# Designing a minibinder against a bacterial O-acetyl-ADP-ribose deacetylase

A surface made largely of glycine-rich loops poses a chemical problem: much of what it offers a partner is backbone, whose polar groups are costly to bury without hydrogen bonds. This site on a bacterial O-acetyl-ADP-ribose deacetylase combined such loops with scattered hydrophobic and charged side chains.

The target sequence was: MSTNSGKGPIGPQSQSQPPRSCDRVSVVRGDITEQHVDAIVNAANTTLLGGGGVDGAIHRAAGPELLAECRAIGGCNTGDAVITRGYQLPAKNVIHTVGPIWQGGGAGEADLLAGCYRSSLILAAKHGVRTLAFPSISTGAYRYPLEQASQIAMRTVTRHLEADPSIDEVIFVCFNERTRDAYQRALDAELPIR

The starting minibinder, 91 residues long, was: MKKSEKEKVIKFLKKLIKKYKDDLGIPDKDFEELLEMVKTNDRIKSLEEIFEFIAHYISSYLEYNGLTSEPIKKALDEFLKALKKYIKKLE

The predicted pose of the binder on its target:
């Protein structure tokens, strides 16, 4: 029987293959502050009190109430995430996550970066977020090698989506072509060979 | 961190900004925003954290605005090396 809103007992025993989690992920070039989604992700610092780049752009577009809410939260650990309202942004919410500073790969950076994506997705689901946009976390300011960071991002997100049907779409929004190409290659690598 | 250490970093940062601003392509208003954030952020606890905050601001600004040419990357590297060296002398 149908798998639509009237879901019956049809489960994983269906003869058809379920939609792949990677089919819910896309990579675009654009400005994350302009995305009409349920939540955008901010590449924040541990203070949550603003910064340059995407962090600064999000705060400017959201207006001053975002900073006030961030101040009340009090901070966020590396690898973790917190959620706020979006205020003047098109997005309804902002999920603030703090990526690791690259120290050569031996300080647990891969696990911390994966934690950013997992924590953000868990918060998204908890708050009814169905559409979520990510920037490139840690690859600019924190100097994480782009190819490695994109691979961690895509593996973490696609694996989470396998277990979480509540999130309809994850969009990676990249400032430039080089970053977009790296994230697209990482997404393509998650496609199974059939 | 000591208030006097933060003020020394701010003073040195102003010198670096004056030296590199044209090479980096960052407008004065955005450097003034950085200086204000460094001055007022009461959650920066150490000289290492102040370096990371400044590095994060400038690197993220350049990436977000597409200011990624080789001359700009070289100017950023020189800026950050000078800042790191100064901060190590304060430790």
């Amino acid at each position: 029987m149908s798998t639509n809103s009237g879901k019956g007992p049809i489960g994983p025993q269906s003869q058809s293959q379920p939609p792949r989690s990677c089919d819910r992920v896309s990579v675009v070039r654009g400005d994350i502050t302009e995305q009409h989604v349920d939540a955008i992700v901010n590449a924040a610092n541990t203070t949550l009190l603003g910064g340059g780049g995407v962090d600064g752009a999000i705060h400017r577009a959201a207006g001053p109430e975002l900073l006030a809410e961030c101040r009340a939260i009090g901070g966020c650990n590396t690898g973790d995430a917190v959620i706020t309202r979006g205020y003047q942004l098109p997005a309804k919410n902002v999920i603030h996550t703090v990526g690791p500073i690259w120290q050569g790969g031996g300080a647990g950076e891969a696990d911390l970066l994966a934690g950013c994506y997992r924590s953000s997705l868990i918060l998204a689901a908890k708050h009814g977020v169905r559409t979520l946009a990510f920037p490139s976390i840690s690859t600019g300011a924190y100097r994480y090698p782009l190819e490695q960071a994109s691979q961690i991002a895509m593996r973490t997100v696609t694996r989470h989506l396998e277990a979480d049907p509540s999130i309809d779409e994850v969009i990676f929004v990249c400032f430039n072509e080089r970053t977009r190409d790296a994230y697209q290659r990482a997404l393509d690598a998650e496609l199974p060979i059939r | 961190m000591k208030k006097s250490e933060k003020e020394k970093v701010i003073k040195f940062l102003k010198k670096l900004i004056k030296k590199y601003k044209d090479d980096l392509g960052i407008p004065d208003k955005d450097f003034e925003e950085l200086l204000e954030m460094v001055k007022t952020n009461d959650r920066i606890k150490s000289l290492e954290e102040i370096f990371e905050f400044i590095a994060h601001y400038i690197s993220s600004y350049l990436e977000y605005n597409g200011l990624t040419s080789e001359p700009i990357k070289k100017a950023l590297d020189e800026f950050l090396k000078a800042l790191k060296k100064y901060i190590k002398k304060l430790e």

All structures and effects on binding described here came from computation, not experiment. Each design was made from, and compared with, the parent sequence, meaning the best one found up to that point.

## The central helix, the preceding loop and their surroundings

The mutation F53T replaced binder Phe53, which rested against target Asn45 from helix 3. Scoring placed its predicted binding below that of the parent sequence. Thr53 only grazed Asn45, and binder Met37 lost its packing against target Gly50 and Gly51. A new hydrogen bond from binder Glu49 to target Thr46 apparently could not repay the lost packing.

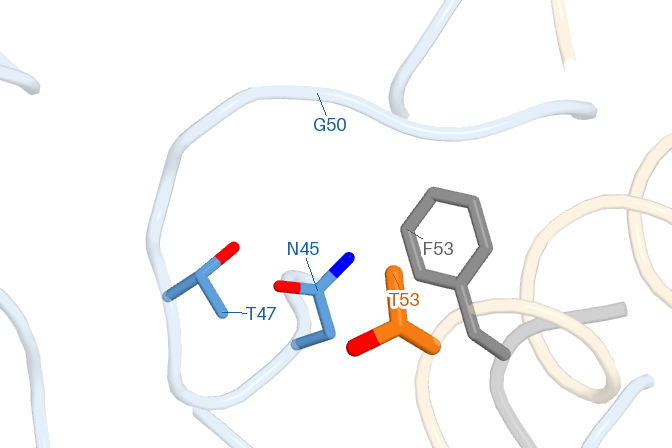
F53T is shown near target Asn45, Thr47 and Gly50, with the old side chain gray, the new one orange and target residues blue. Here and below, any dashes link polar atoms that lie close in one sampled model; the text counts only contacts that most of the models share.

Y86F removed the hydroxyl from binder Tyr86, a helix 4 residue without lasting target contact. Taken on its own, it appeared binding-neutral in the model and was not kept. Phe86 also stayed off the interface, which probably explained the indifference.

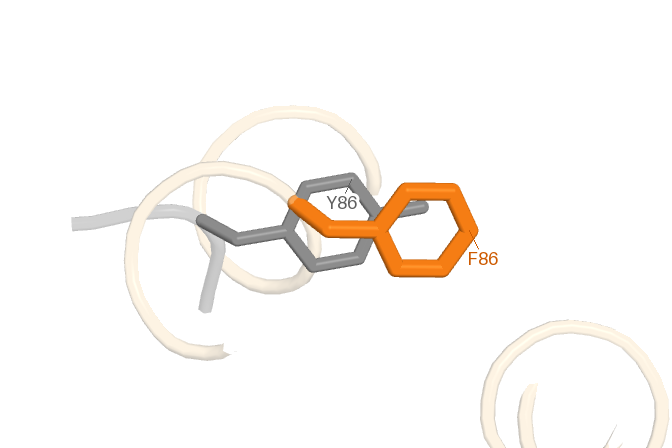
Y86F is shown with no target residue close enough to draw.

N41H altered binder Asn41, a loop residue that lay against target Thr47 and hydrogen-bonded to it. What it produced was weaker predicted binding. His41 kept the bond and also reached target Leu49, while elsewhere binder Tyr61 gained target Gly52 and binder Met37 lost target Gly51. These mixed changes did not explain the decline.

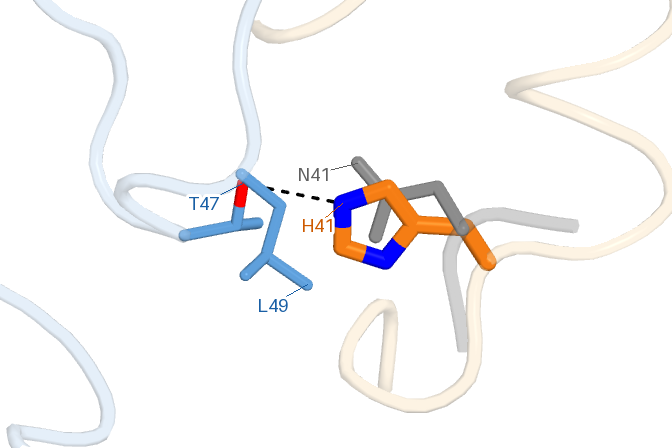
N41H is shown beside target Thr47 and Leu49.

R43S+Y64A shortened two binder side chains. Arg43, in the loop, had touched target Thr47, Leu49 and Gly74 and bonded to the backbone of Arg71. Tyr64, in helix 3, had hydrogen-bonded to target Asp31 and covered Gly53, Val54, Ala57 and Phe175. The variant's predicted affinity fell sharply, and it could not be placed reliably on the target. Either truncation, or both, could have been responsible.

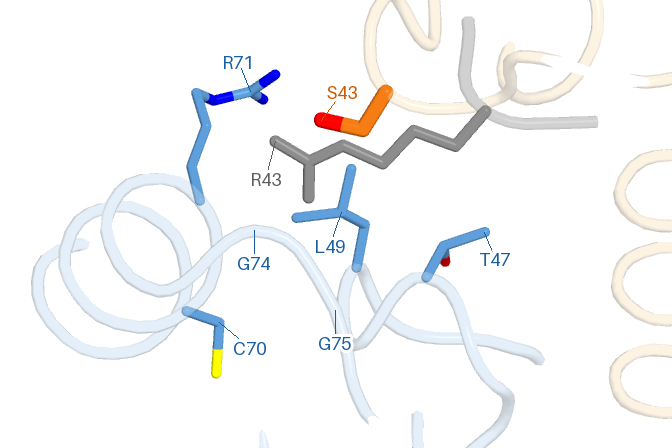
R43S is shown with target Thr47, Leu49, Cys70, Arg71, Gly74 and Gly75.

F53S+E63Q+Y64S changed binder helix 3 where Phe53 met target Asn45, Glu63 bonded to the backbone of target Gly140, and Tyr64 covered the patch around target Val54. Scoring put the design far below the parent sequence, with no dependable binding geometry. Losing two aromatic rings was a plausible cause, although no mutation was isolated.

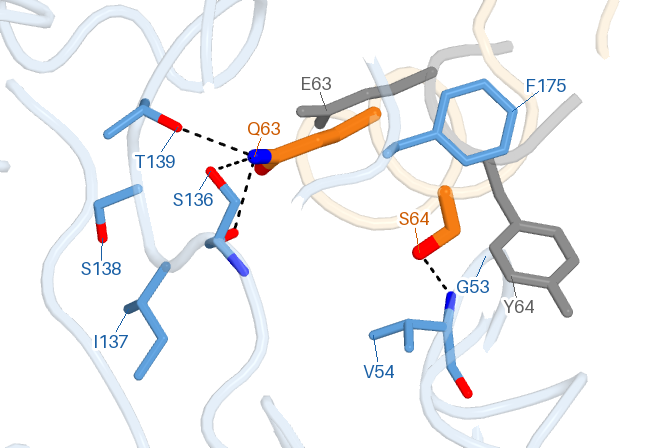
E63Q and Y64S are shown with target Gly53, Val54, Ser136 to Thr139, and Phe175.

N41Y put a large ring where binder Asn41 had bonded to target Thr47. By itself, it appeared to disfavor binding in the calculation. The complex was too uncertain for contacts to be read, but together with N41H the result suggested that a compact amide suited this position better than a ring.

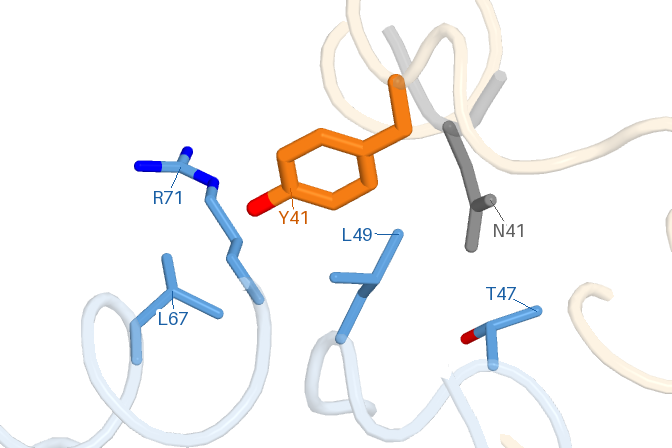
N41Y is shown with target Thr47, Leu49, Leu67 and Arg71.

E33Q+N41F+Y61N replaced the same asparagine along with binder Glu33, which brushed target Arg60, and binder Tyr61, which brushed target Gly52 and Gly53. The result was much weaker predicted binding and no trustworthy arrangement of the complex. Phenylalanine's side chain could not hydrogen-bond to Thr47, but the other mutations may also have contributed.

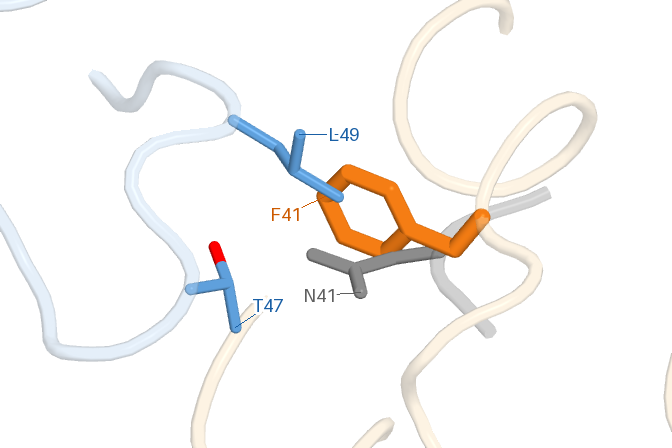
N41F is shown beside target Thr47 and Leu49.

E33A trimmed binder Glu33 in helix 2, at its glancing contact with target Arg60. The variant's computed affinity was roughly maintained. Ala33 made no persistent contact, suggesting that the nearby opposite charges had contributed little. The starting design remained the parent sequence.

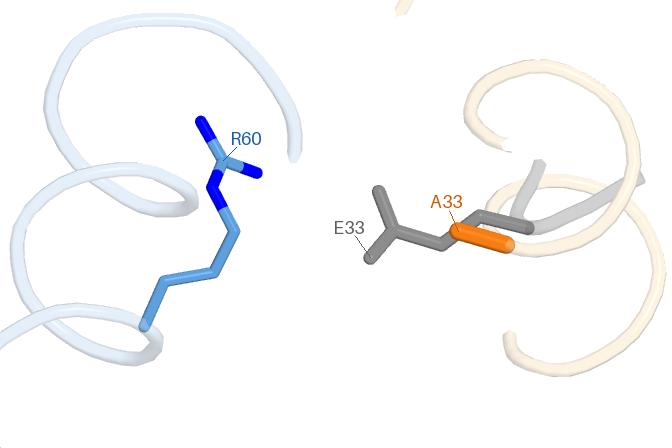
E33A is shown near target Arg60.

K39R+T68V changed binder Lys39 in helix 2 and Thr68 in a loop, neither in steady contact with the target. Scoring placed its predicted binding above that of the parent sequence, and both mutations were carried forward. Neither new residue engaged the target, although binder His56 gained packing against target Asn45. The benefit may have been indirect and could not be assigned to either mutation.

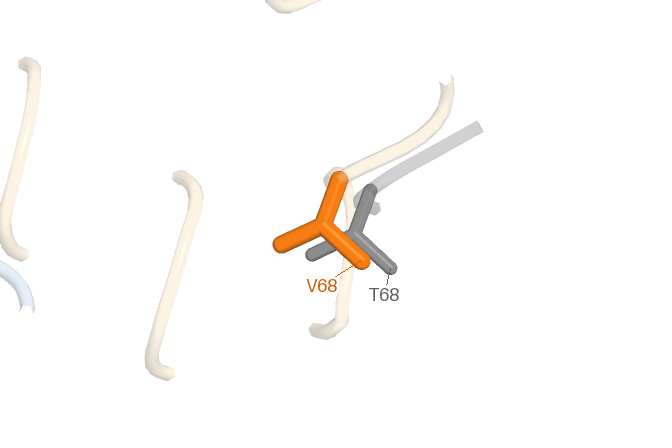
T68V is shown with no target residue within drawing range.

## Helices 3 and 4 opposite the target loop around Ala141

H56F replaced binder His56 in helix 3, which now hydrogen-bonded to the backbone of target Ala43 and lay against Ala44, Asn45 and Tyr142. Taken alone, it appeared to favor binding in the model, and it joined the parent sequence. Phe56 settled against target Ile101, Ala141 and Tyr142, nonpolar surfaces that probably suited a phenyl ring better than a polar imidazole. A close approach of like charges between binder Arg43 and target Arg71 also disappeared, though so did the contact of binder Phe53 with target Asn45 and a salt bridge from binder Asp77 to target Arg143.

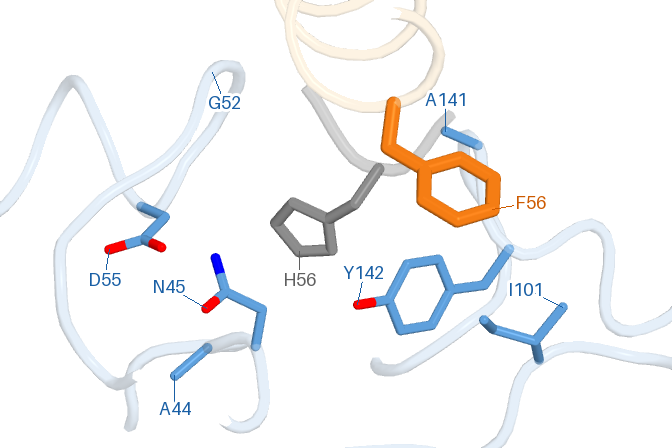
H56F is shown among target Ala44, Asn45, Gly52, Asp55, Ile101, Ala141 and Tyr142.

K73E reversed the charge of binder Lys73 in helix 4, which had been near target Arg178 in the starting design but now had no stable contact. What the reversal produced was weaker predicted binding. Glu73 found no steady partner, while binder Phe56 gained target Asn45 and binder Glu63 bonded to target Thr139. The contacts did not account for the loss.

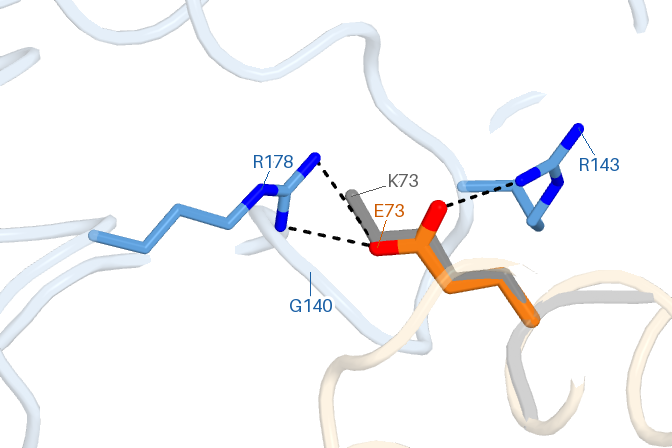
K73E is shown with target Gly140, Arg143 and Arg178, with the old binder laid onto the new pose.

I50L+K73E paired that reversal with a mutation of binder Ile50 in helix 3, also out of contact. The variant's predicted affinity decreased. Neither new side chain engaged the target, and the return of the binder's Phe53 packing and Asp77 salt bridge left the decline unexplained.

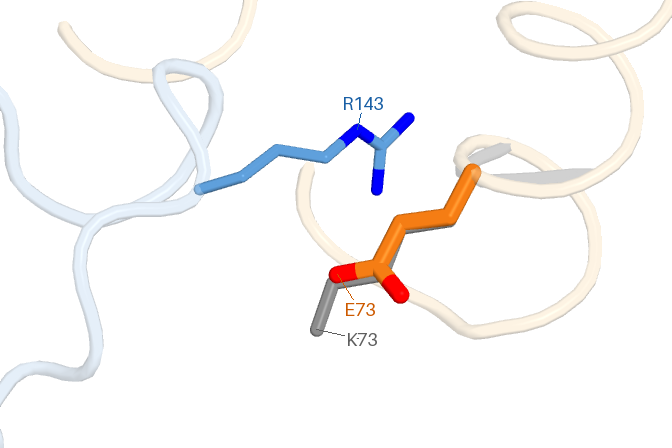
K73E is shown near target Arg143, with the old binder superimposed on the new pose.

S59G+L76F changed binder Ser59 in helix 3, which skimmed target Ala141, and binder Leu76 in helix 4, which had no regular contact. Scoring placed the pair far below the parent sequence. Gly59 lightly touched target Gly140 and Ala141, Phe76 grazed target Arg143, and binder Phe56 exchanged target Ala141 for Ala44 and Asn45. This design alone could not separate the two mutations.

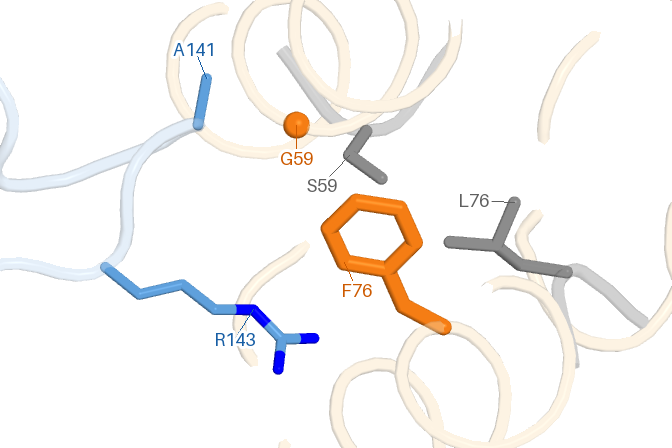
S59G+L76F is shown with target Ala141 and Arg143.

## The edge near target Arg71 and the helical face

T40W+Y64Q replaced binder Thr40 in helix 2, which just reached target Arg71, and binder Tyr64, which lay over target Gly53, Val54, Ala57 and Phe175. Taken together, the mutations appeared to disfavor binding strongly, and the model gave no reliable complex. This resembled the earlier losses of Tyr64, although the bulky tryptophan could also have interfered.

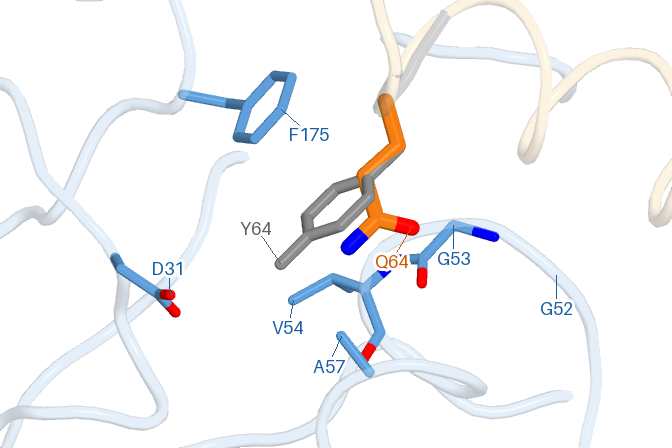
Y64Q is shown with target Asp31, Gly52, Gly53, Val54, Ala57 and Phe175, with the variant laid onto the earlier design's pose.

D42E lengthened binder Asp42, a loop residue salt-bridged to target Arg71. What this conservative mutation produced was much weaker predicted binding. Glu42 kept the bridge, and binder Phe53 and Phe56 even gained packing, so the contacts offered no explanation. The shorter aspartate may have better supported the loop's shape.

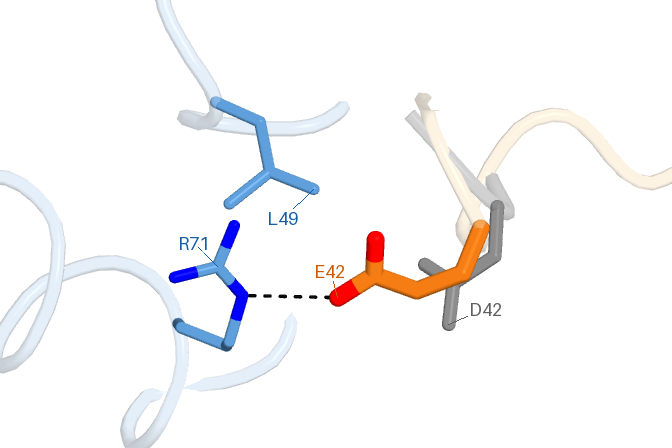
D42E is shown beside target Leu49 and Arg71.

L76F alone enlarged binder Leu76, which made no sustained target contact. The variant's predicted affinity dropped steeply. Phe76 also stayed off the target, so the ring perhaps disturbed packing among the binder's own helices. This mutation could therefore have accounted for the result of S59G+L76F.

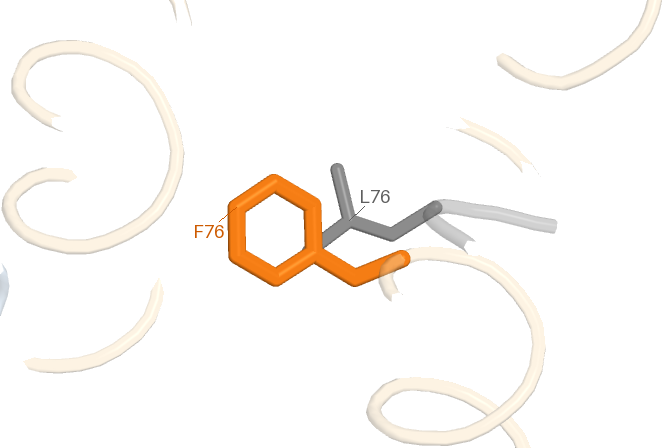
L76F is shown with no target residue near enough to draw.

A55M+S59G+K73E changed binder Ala55 in helix 3 and Lys73, both without steady contacts, and Ser59, which skimmed target Ala141. Scoring placed its predicted binding above that of the parent sequence, and all three mutations were kept. Met55 lay against target Ile101 and Tyr142, Gly59 brushed target Gly140 and Ala141, and Glu73 formed a salt bridge with target Arg178. Binder Glu52 and Phe53 also gained packing. Methionine plausibly extended the hydrophobic contact beside binder Phe56, and the combination may have positioned Glu73 for a pairing absent from earlier K73E designs. No single mutation could be credited.

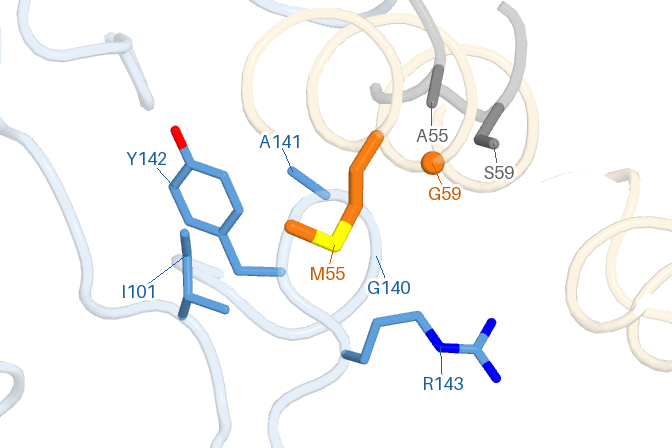
A55M and S59G are shown with target Ile101, Gly140, Ala141, Tyr142 and Arg143.

## The assembled interface

The best design carried K39R+A55M+H56F+S59G+T68V+K73E and was predicted to bind far better than the starting design, with a confidently modelled interface.

Its sequence was: MKKSEKEKVIKFLKKLIKKYKDDLGIPDKDFEELLEMVRTNDRIKSLEEIFEFIMFYIGSYLEYNGLVSEPIEKALDEFLKALKKYIKKLE

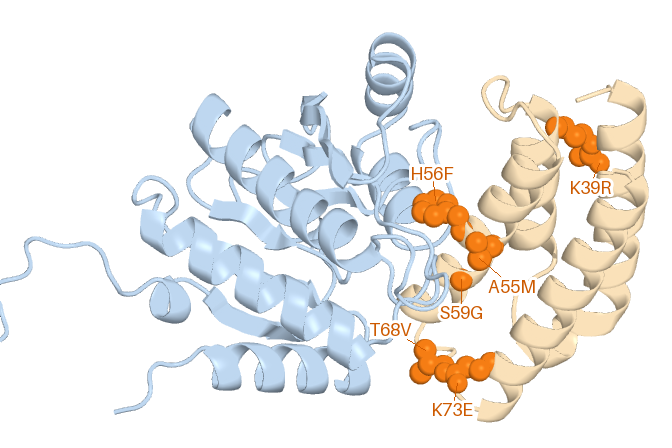
The whole final complex is shown with the target pale blue, the binder pale orange and side chains that differ from the start as orange spheres.

The predictions favored an aromatic, largely nonpolar face on binder helix 3. The clearest evidence was for phenylalanine over histidine at position 56, facing target Ala141 and Tyr142. Binder Phe53, Tyr57 and Tyr64, with Met37 from helix 2, covered the target's glycine-rich loop, and Tyr64 also bonded to target Asp31. Binder Ser60 and Glu63 supplied hydrogen bonds to the backbone of target Gly52 and Gly140, respectively.

Around this face, the predictions favored keeping the binder's Asn41, Asp42 and Arg43 opposite target Thr47, Leu49 and Arg71. Acidic binder residues at 73 and 77 paired with target Arg178 and Arg143, although Glu73 was favored only alongside Met55 and Gly59. Binder Arg39 and Val68 were likewise supported only as a pair.

The binder changes that the predictions disfavored individually were rings at 41, a longer acid at 42, threonine at 53, phenylalanine at 76 and an unaccompanied charge reversal at 73. They also argued for keeping Tyr64, since every design without it fared far worse, though each carried other mutations too.